Mutating a nanobody against a Corynebacterium DNA-binding domain protein

The target is the methylated-DNA-[protein]-cysteine S-methyltransferase DNA binding domain-containing protein of Corynebacterium.

Target sequence: MDDLHDRVGEVLALIDDGEVTGYGEIAGAIGVPRGARAVARALANGGFGWDLAAPVIPVGTVRGGQGRSRHFIVPEMGEGENSRSAGLARRAVSFTRDGDNLLIPTSQCLDADELAERLGLSGR

Starting nanobody, numbered sequentially rather than by an antibody scheme: EVQLVESGGGLVQPGRSLTLSCAASGFTIDGSYVGWYRQAPGKQRELVAAIEAGLIGYADSVKGRFTISRDNAKNSIYLQMNSLRPEDTALYYCAAEDLDTNVDYWGQGTQVTVSS

The predicted pose of the binder on its target:
């Protein structure tokens, strides 16, 4: 039984429209320290569907100096309906395009504590 | 010590192909954000291709001509460049992001020059 895969799926289901999060935030929420790569592998192999997975972004890509950036700078990925921009749009995530990058407001990002709280409420 | 080492650059005529390789050591590329970037003289560094969690992205200017791939057993990524054009001339960098620390690693770059 792949408990990590199931826990990742539970967290994905708790991300609401308009929200994004990072791989490390999911790992933190499910109690797996330094587990961001394991979360990334679960998303790559897990069959969750793009509408569930699209809000997970590389949050280390914030442009600008410390405390000044309001956006993550995230590359466009995928094609057509399976592109990042298409997935984010279907999830009502706000962004603007800058060349081959998407600018996603940092205010839309859930941290690990917020995700963990939602997990606790759903699992009772 | 993390290292990314690119190879495979060179001088080629328009319409020809090259394969770039990037060998990583000191961290594991499986489950990492990895990609190729390029910088032409007088231009800003731009994304060419990337792999993130099973998704692949390409810059519009290279779609249909370039293919990124990953070999986890060799801890390496590759860029197959077909139908090369003079505007593809640039220094090509391999890059990776450790998703746990959010630290970016860059190689030294390999030059690709496309001219008749």
């Amino acid at each position: 039984m792949d408990d990590l895969h199931d826990r990742v799926g539970e967290v994905l289901a708790l991300i609401d429209d308009g929200e994004v999060t990072g791989y490390g935030e999911i790992a933190g929420a499910i109690g797996v320290p330094r587990g961001a790569r394991a979360v990334a592998r679960a998303l790559a192999n897990g069959g969750f569907g793009w509408d569930l997975a699209a809000p997970v972004i590389p949050v280390g890509t914030v442009r600008g100096g410390q405390g000044r950036s309001r956006h993550f700078i995230v590359p466009e990925m995928g094609e057509g309906e399976n592109s990042r921009s298409a997935g984010l749009a279907r999830r009502a995530v706000s962004f603007t395009r800058d060349g081959d990058n998407l600018l996603i407001p940092t205010s839309q990002c859930l941290d690990a504590d917020e995700l963990a709280e939602r997990l606790g409420l759903s699992g009772r | 010590e993390v290292q990314l080492v690119e190879s495979g650059g060179g001088l080629v005529q328009p319409g020809r192909s090259l394969t770039l390789s990037c060998a990583a050591s000191g961290f594991t590329i499986d489950g990492s954000y990895v990609g190729w970037y390029r910088q032409a003289p007088g231009k800003q560094r731009e994304l060419v291709a990337a792999i993130e969690a099973g998704l692949i992205g390409y810059a519009d200017s290279v779609k249909g001509r370039f293919t990124i791939s990953r070999d986890n057993a060799k801890n390496s990524i590759y860029l197959q460049m077909n139908s090369l054009r003079p505007e593809d001339t640039a220094l090509y960098y391999c890059a990776a992001e450790d998703l746990d620390t959010n630290v970016d690693y860059w190689g030294q770059g390999t030059q690709v020059t496309v001219s008749s």

Every structure and binding outcome here is a computed prediction, and nothing has been measured.

1. What does A53->S in CDR2 do to the starting design? The variant ranks about the same. A53 rests against target Y23 and A40, while serine keeps the Y23 contact and hydrogen-bonds to the target backbone at A40 and A44. The new bonds may only repay the cost of taking a hydroxyl out of water. The starting design remains the template, the best design so far, from which each variant is made.

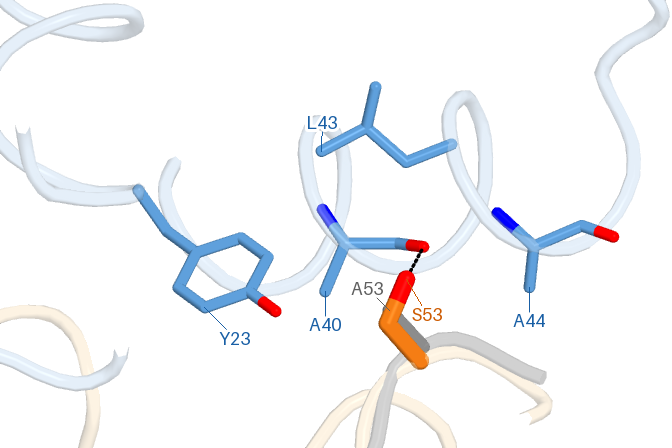
A53->S beside target Y23, A40 and A44, with the old side chain gray, the new one orange and target residues blue. Here and below, any dashes link polar atoms that lie close in one sampled model; a bond that most other predictions lack is treated as absent in the text.

2. How does E52->V + L99->I, spanning CDR2 and CDR3, fare? The calculation strongly disfavors it. In the template, E52 hydrogen-bonds to target Y23, lies against Y23 and P58, and forms a salt bridge with R84, while binder L99 also touches Y23. The variant cannot be placed reliably on the target. Valine can make neither polar interaction, a plausible cost, but either mutation could be responsible.

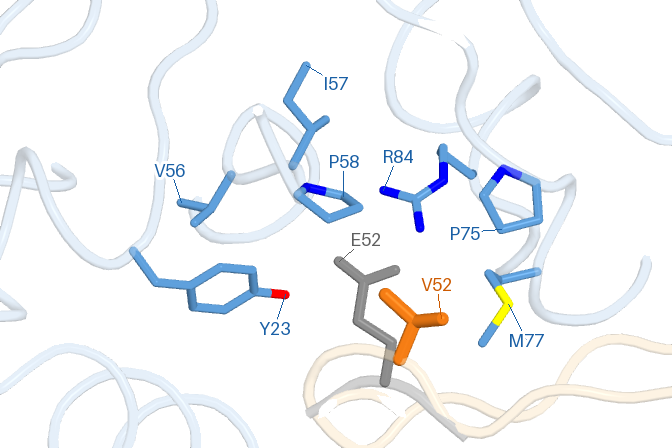
E52->V, overlaid on the template's pose, with target Y23, P58 and R84.

3. What follows from D30->G in CDR1 + N102->D in CDR3? The predicted effect is negative. D30 normally lies against target R41, and N102 against target G60. Glycine removes a negative charge near an arginine and frees the backbone, while aspartate charges a neutral contact. Either could hurt, but the variant's position is too uncertain to tell.

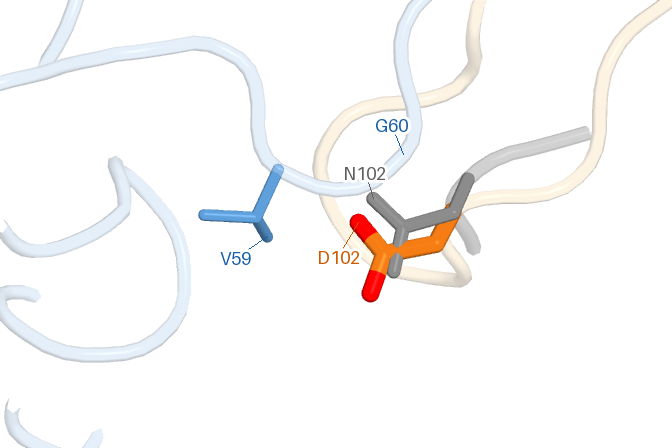
N102->D with target V59 and G60.

4. Does G31->Q in CDR1 change the ranking? Hardly at all. Glycine only grazes target R37, A40 and R41, whereas glutamine settles against A40 and R41. Extra contact with this helix is apparently not enough, perhaps because fixing a flexible side chain in place has its own cost.

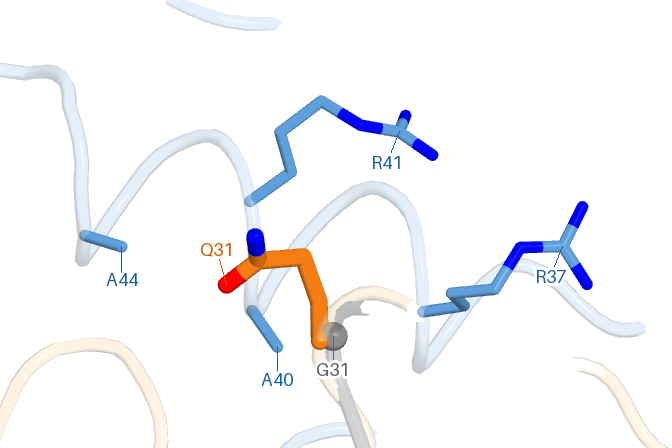
G31->Q facing target R37, A40 and R41.

5. Where does D30->E + D100->M, in CDR1 and CDR3, rank? Lower than the template. Binder D30 touches target R41, and binder D100 sits against target R34 and A36 while hydrogen-bonding to the backbone of G35 and A36. Glutamate keeps its charge, but methionine is a poor substitute for a carboxylate that accepts hydrogen bonds. That makes D100->M the likelier cause, although it is not tested alone and the variant has no dependable modelled arrangement.

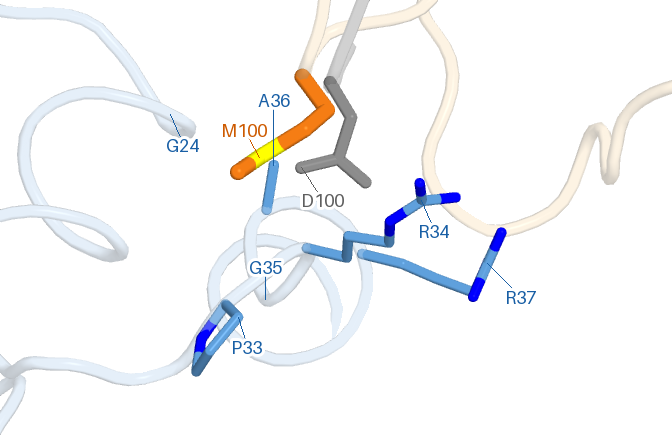
D100->M beside target R34, G35 and A36.

6. What is the effect of T28->I + G31->N, both in CDR1? The pair is strongly favored by the calculation and becomes the template. T28 only brushes target R37, but isoleucine lies against it, and N31 reaches both R37 and R41 of the target. Binder Y33 also gains contact with target P58. Arginine has a hydrocarbon stretch below its charged tip, which probably gives these side chains a surface to cover. The credit cannot be divided between the mutations.

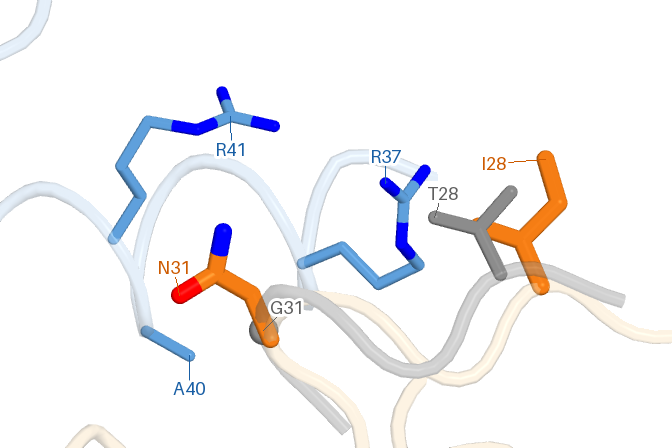
T28->I + G31->N with target R37, A40 and R41.

7. How does the calculation treat E97->L + D104->L in CDR3? It ranks the variant far lower. E97 and D104 hydrogen-bond to the target backbone at G60 and V62, respectively. Both bonds disappear, with L97 resting on target P58 and G60 and L104 scarcely reaching T61. Elsewhere, binder I28 and D30 lose their interactions with target R37, and binder L99 leaves P58, suggesting a shift across the interface. This pair alone cannot show which leucine is at fault.

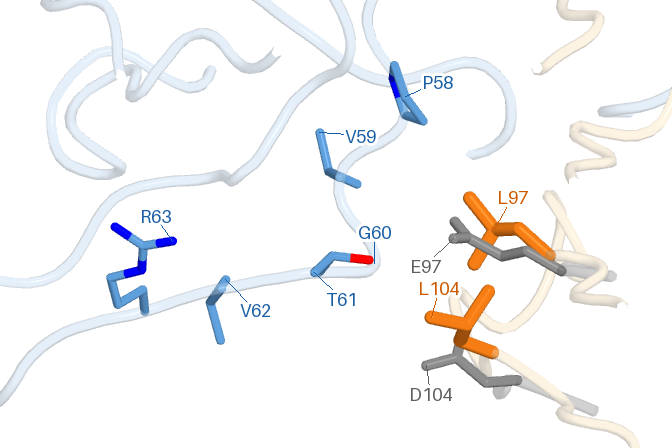
E97->L + D104->L along the target loop from P58 to R63.

8. What happens with N102->F in CDR3? The predicted effect is large and negative. Phenylalanine touches target V59 and G60 just as asparagine does, so the local contacts do not explain it. However, the salt bridge from binder K63 to target E79 is lost, as is the contact of binder L99 with target P58. The bulky ring may push the nanobody out of position.

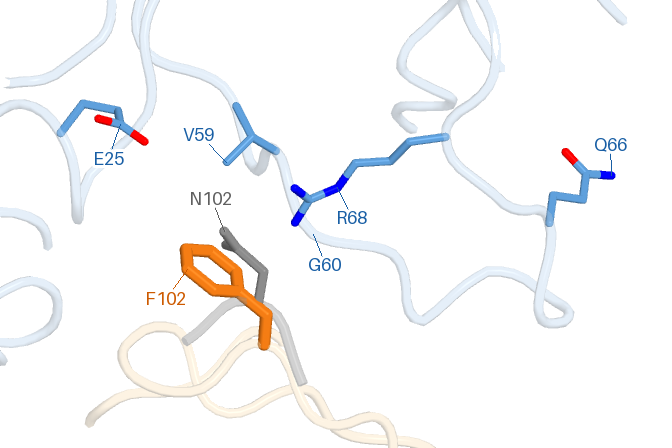
N102->F near target E25, V59 and G60.

9. How does Y33->W in CDR1 + L55->M in CDR2 compare with the template? The two rank about level, so the template stays. Tryptophan keeps tyrosine's contacts with target P58 and P75 and adds V62. Methionine, like leucine, lies against target W50 and M77. Both sites seem to tolerate a side chain of similar character.

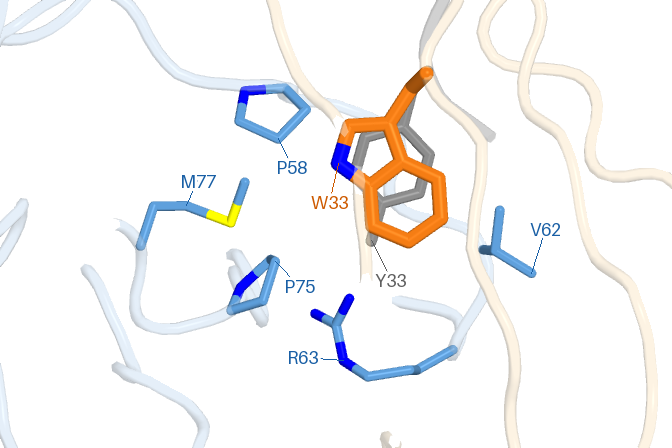
Y33->W among target P58, V62 and P75.

10. What does E97->L do by itself? It ranks higher and is carried forward. Leucine gives up glutamate's hydrogen bond to the target G60 backbone but extends its packing from G60 to P58 and V62, a nonpolar patch that probably suits it better. Variant 7 differs from this one only by D104->L, which points to that mutation as the source of its drop.

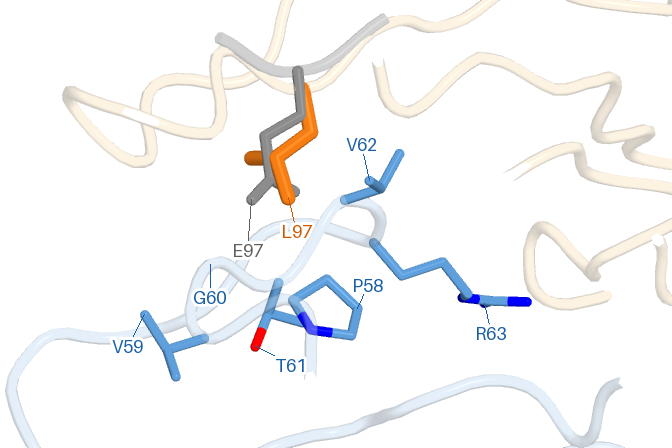
E97->L with target P58, G60 and V62.

11. What comes of G57->F in CDR2 + D104->A in CDR3? The variant is heavily disfavored. In the template, G57 lies at the edge of target E76 and M77, and D104 rests on target V62. No trustworthy complex emerges for the variant. A ring may not fit where glycine sits, and alanine may fall short of V62, but these possibilities are not separated.

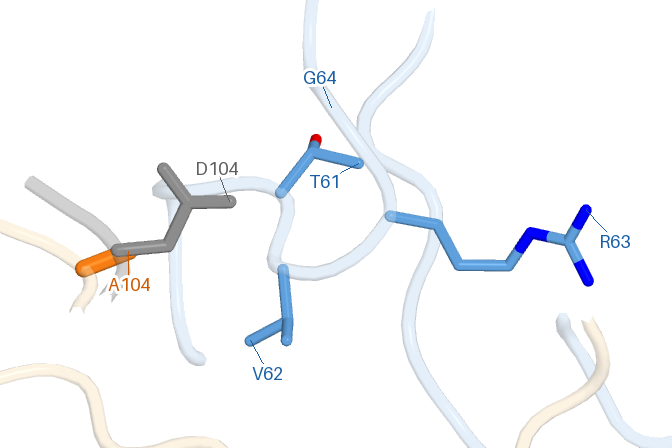
D104->A, overlaid on the template's pose, with target T61, V62 and R63.

12. Which way does Y33->L + L55->D move the ranking? Sharply lower. Y33 now spans target P58, V62 and P75, of which leucine keeps only P58. L55 covers target W50 and M77, whereas aspartate just skims M77. Binder I28 also loses target R37, binder Y37 loses V62, and the backbone hydrogen bond between binder I56 and target G78 breaks. Read alongside variant 9, this suggests a need for a ring at 33, a nonpolar group at 55, or both.

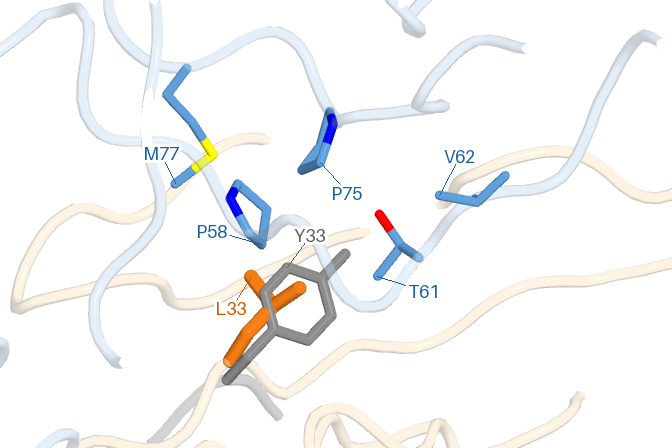
Y33->L with target P58, V62 and P75.

13. What is predicted for L99->Y in CDR3? An essentially neutral effect, leaving the template as it is. Tyrosine keeps leucine's contacts with target Y23 and P58 and reaches A40. However, its backbone no longer hydrogen-bonds to target G24, and binder A53 loses its own contact with A40. The gains and losses may cancel.

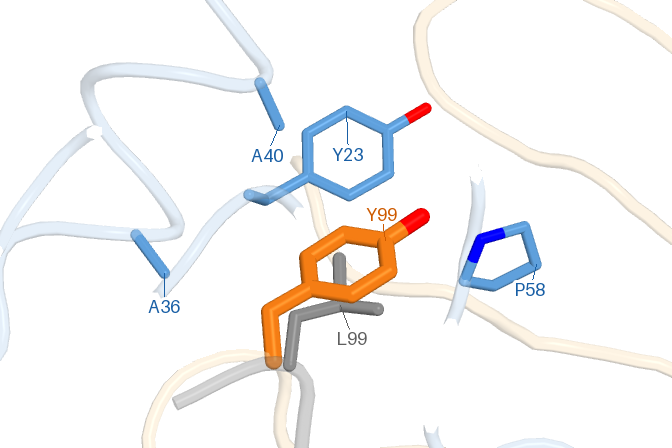
L99->Y beside target Y23, A40 and P58.

14. How does A59->Y in CDR2 + D100->W in CDR3 turn out? It ranks far below the template. Binder A59 has only a glancing contact with the target's D100. The binder's own D100 hydrogen-bonds to the target backbone at G35 and A36, a role tryptophan is unlikely to fill. This echoes variant 5, though the placement is again unreliable and the accompanying mutation may contribute.

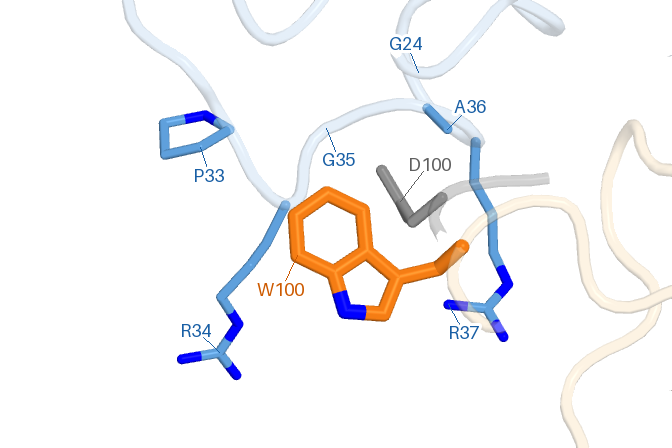
D100->W near target R34, G35 and A36.

15. Does L99->I matter on its own? Yes, its predicted effect is strongly negative. Isoleucine still touches target Y23 but meets A36 and R37 in place of P58, and the backbone bond to G24 is gone. Binder Y33 also leaves P58, the CDR1 contacts with R37 rearrange, and binder E46 approaches the like-charged target D100. Branching next to the backbone may reshape the loop and tilt the nanobody. This mutation could also explain variant 2, leaving the importance of E52 unsettled.

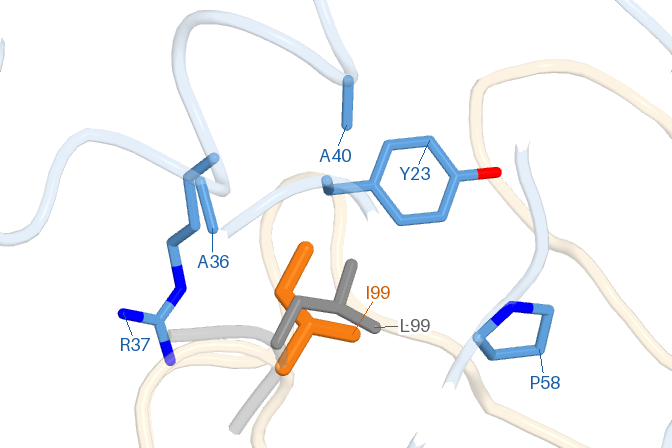
L99->I with target Y23, A36, R37 and P58.

16. What about Y58->I in CDR2 + L99->F in CDR3? The calculation favors this variant, which becomes the template. Binder Y58 hardly reaches target D100, and I58 makes no consistent contact. Phenylalanine keeps target Y23 and P58 and adds A40, as tyrosine does, but also preserves the backbone bond to G24. That makes F99 a plausible source of the gain, although an indirect effect of I58 cannot be excluded.

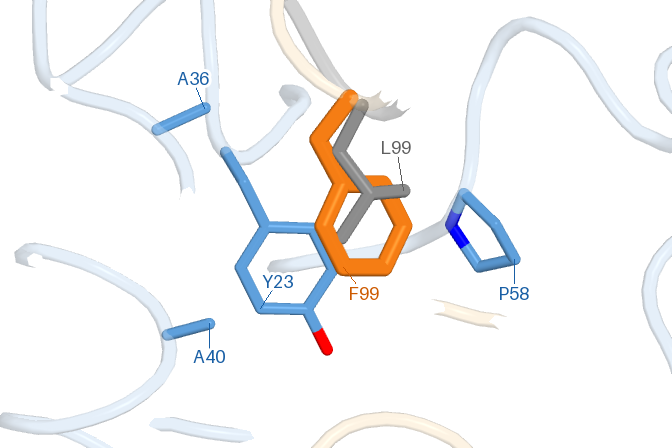
L99->F among target Y23, A40 and P58.

17. Where does N31->Y in CDR1 + A96->F in CDR3 land? About even with the template, and it is not kept. N31 touches target R37 and R41, while tyrosine lies along A40, R41 and A44 and hydrogen-bonds to N45. Binder position 96 has no lasting target contact in either form. Binder F99 loses A40, so the mutations may simply redistribute contact along the helix.

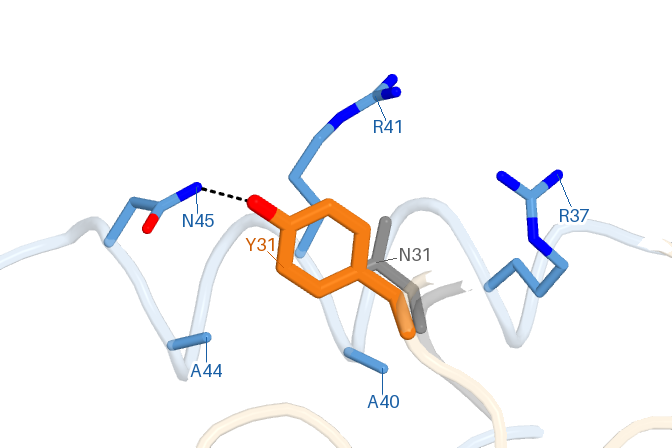
N31->Y along target A40, R41, A44 and N45.

The best design carries T28->I + G31->N + Y58->I + E97->L + L99->F. It ranks far higher than the start, and its interface is predicted with confidence.

Final sequence: EVQLVESGGGLVQPGRSLTLSCAASGFIIDNSYVGWYRQAPGKQRELVAAIEAGLIGIADSVKGRFTISRDNAKNSIYLQMNSLRPEDTALYYCAALDFDTNVDYWGQGTQVTVSS

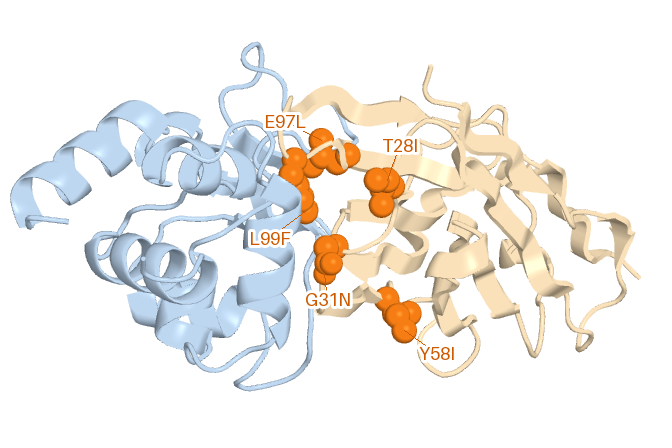
The final complex, with the target pale blue, the nanobody pale orange and the side chains that differ from the start as orange spheres.

Against this target, the predictions favor nonpolar packing that leaves key backbone hydrogen bonds in place. In CDR3, that means leucine at 97 against target P58, G60 and V62, and phenylalanine at 99 against target Y23, A40 and P58, with its backbone bonded to G24. In CDR1, I28 and N31 are favored as a pair over target R37 and R41. The better-ranked designs also have an aromatic residue at 33 near target P75, and leucine or methionine at 55 against target W50 and M77.

Around this packing, the best model retains polar links from binder E52 to target Y23 and R84, binder K63 to target E79, binder D100 to the target backbone at G35 and A36, and the backbone of binder I56 to target G78.

The predictions argue most directly against isoleucine at 99, phenylalanine at 102 and leucine at 104. With less certainty, since these mutations come in pairs, they also disfavor replacing binder D30 or D100, removing the ring at 33, putting an acidic residue at 55 and adding bulk at 57 or 59.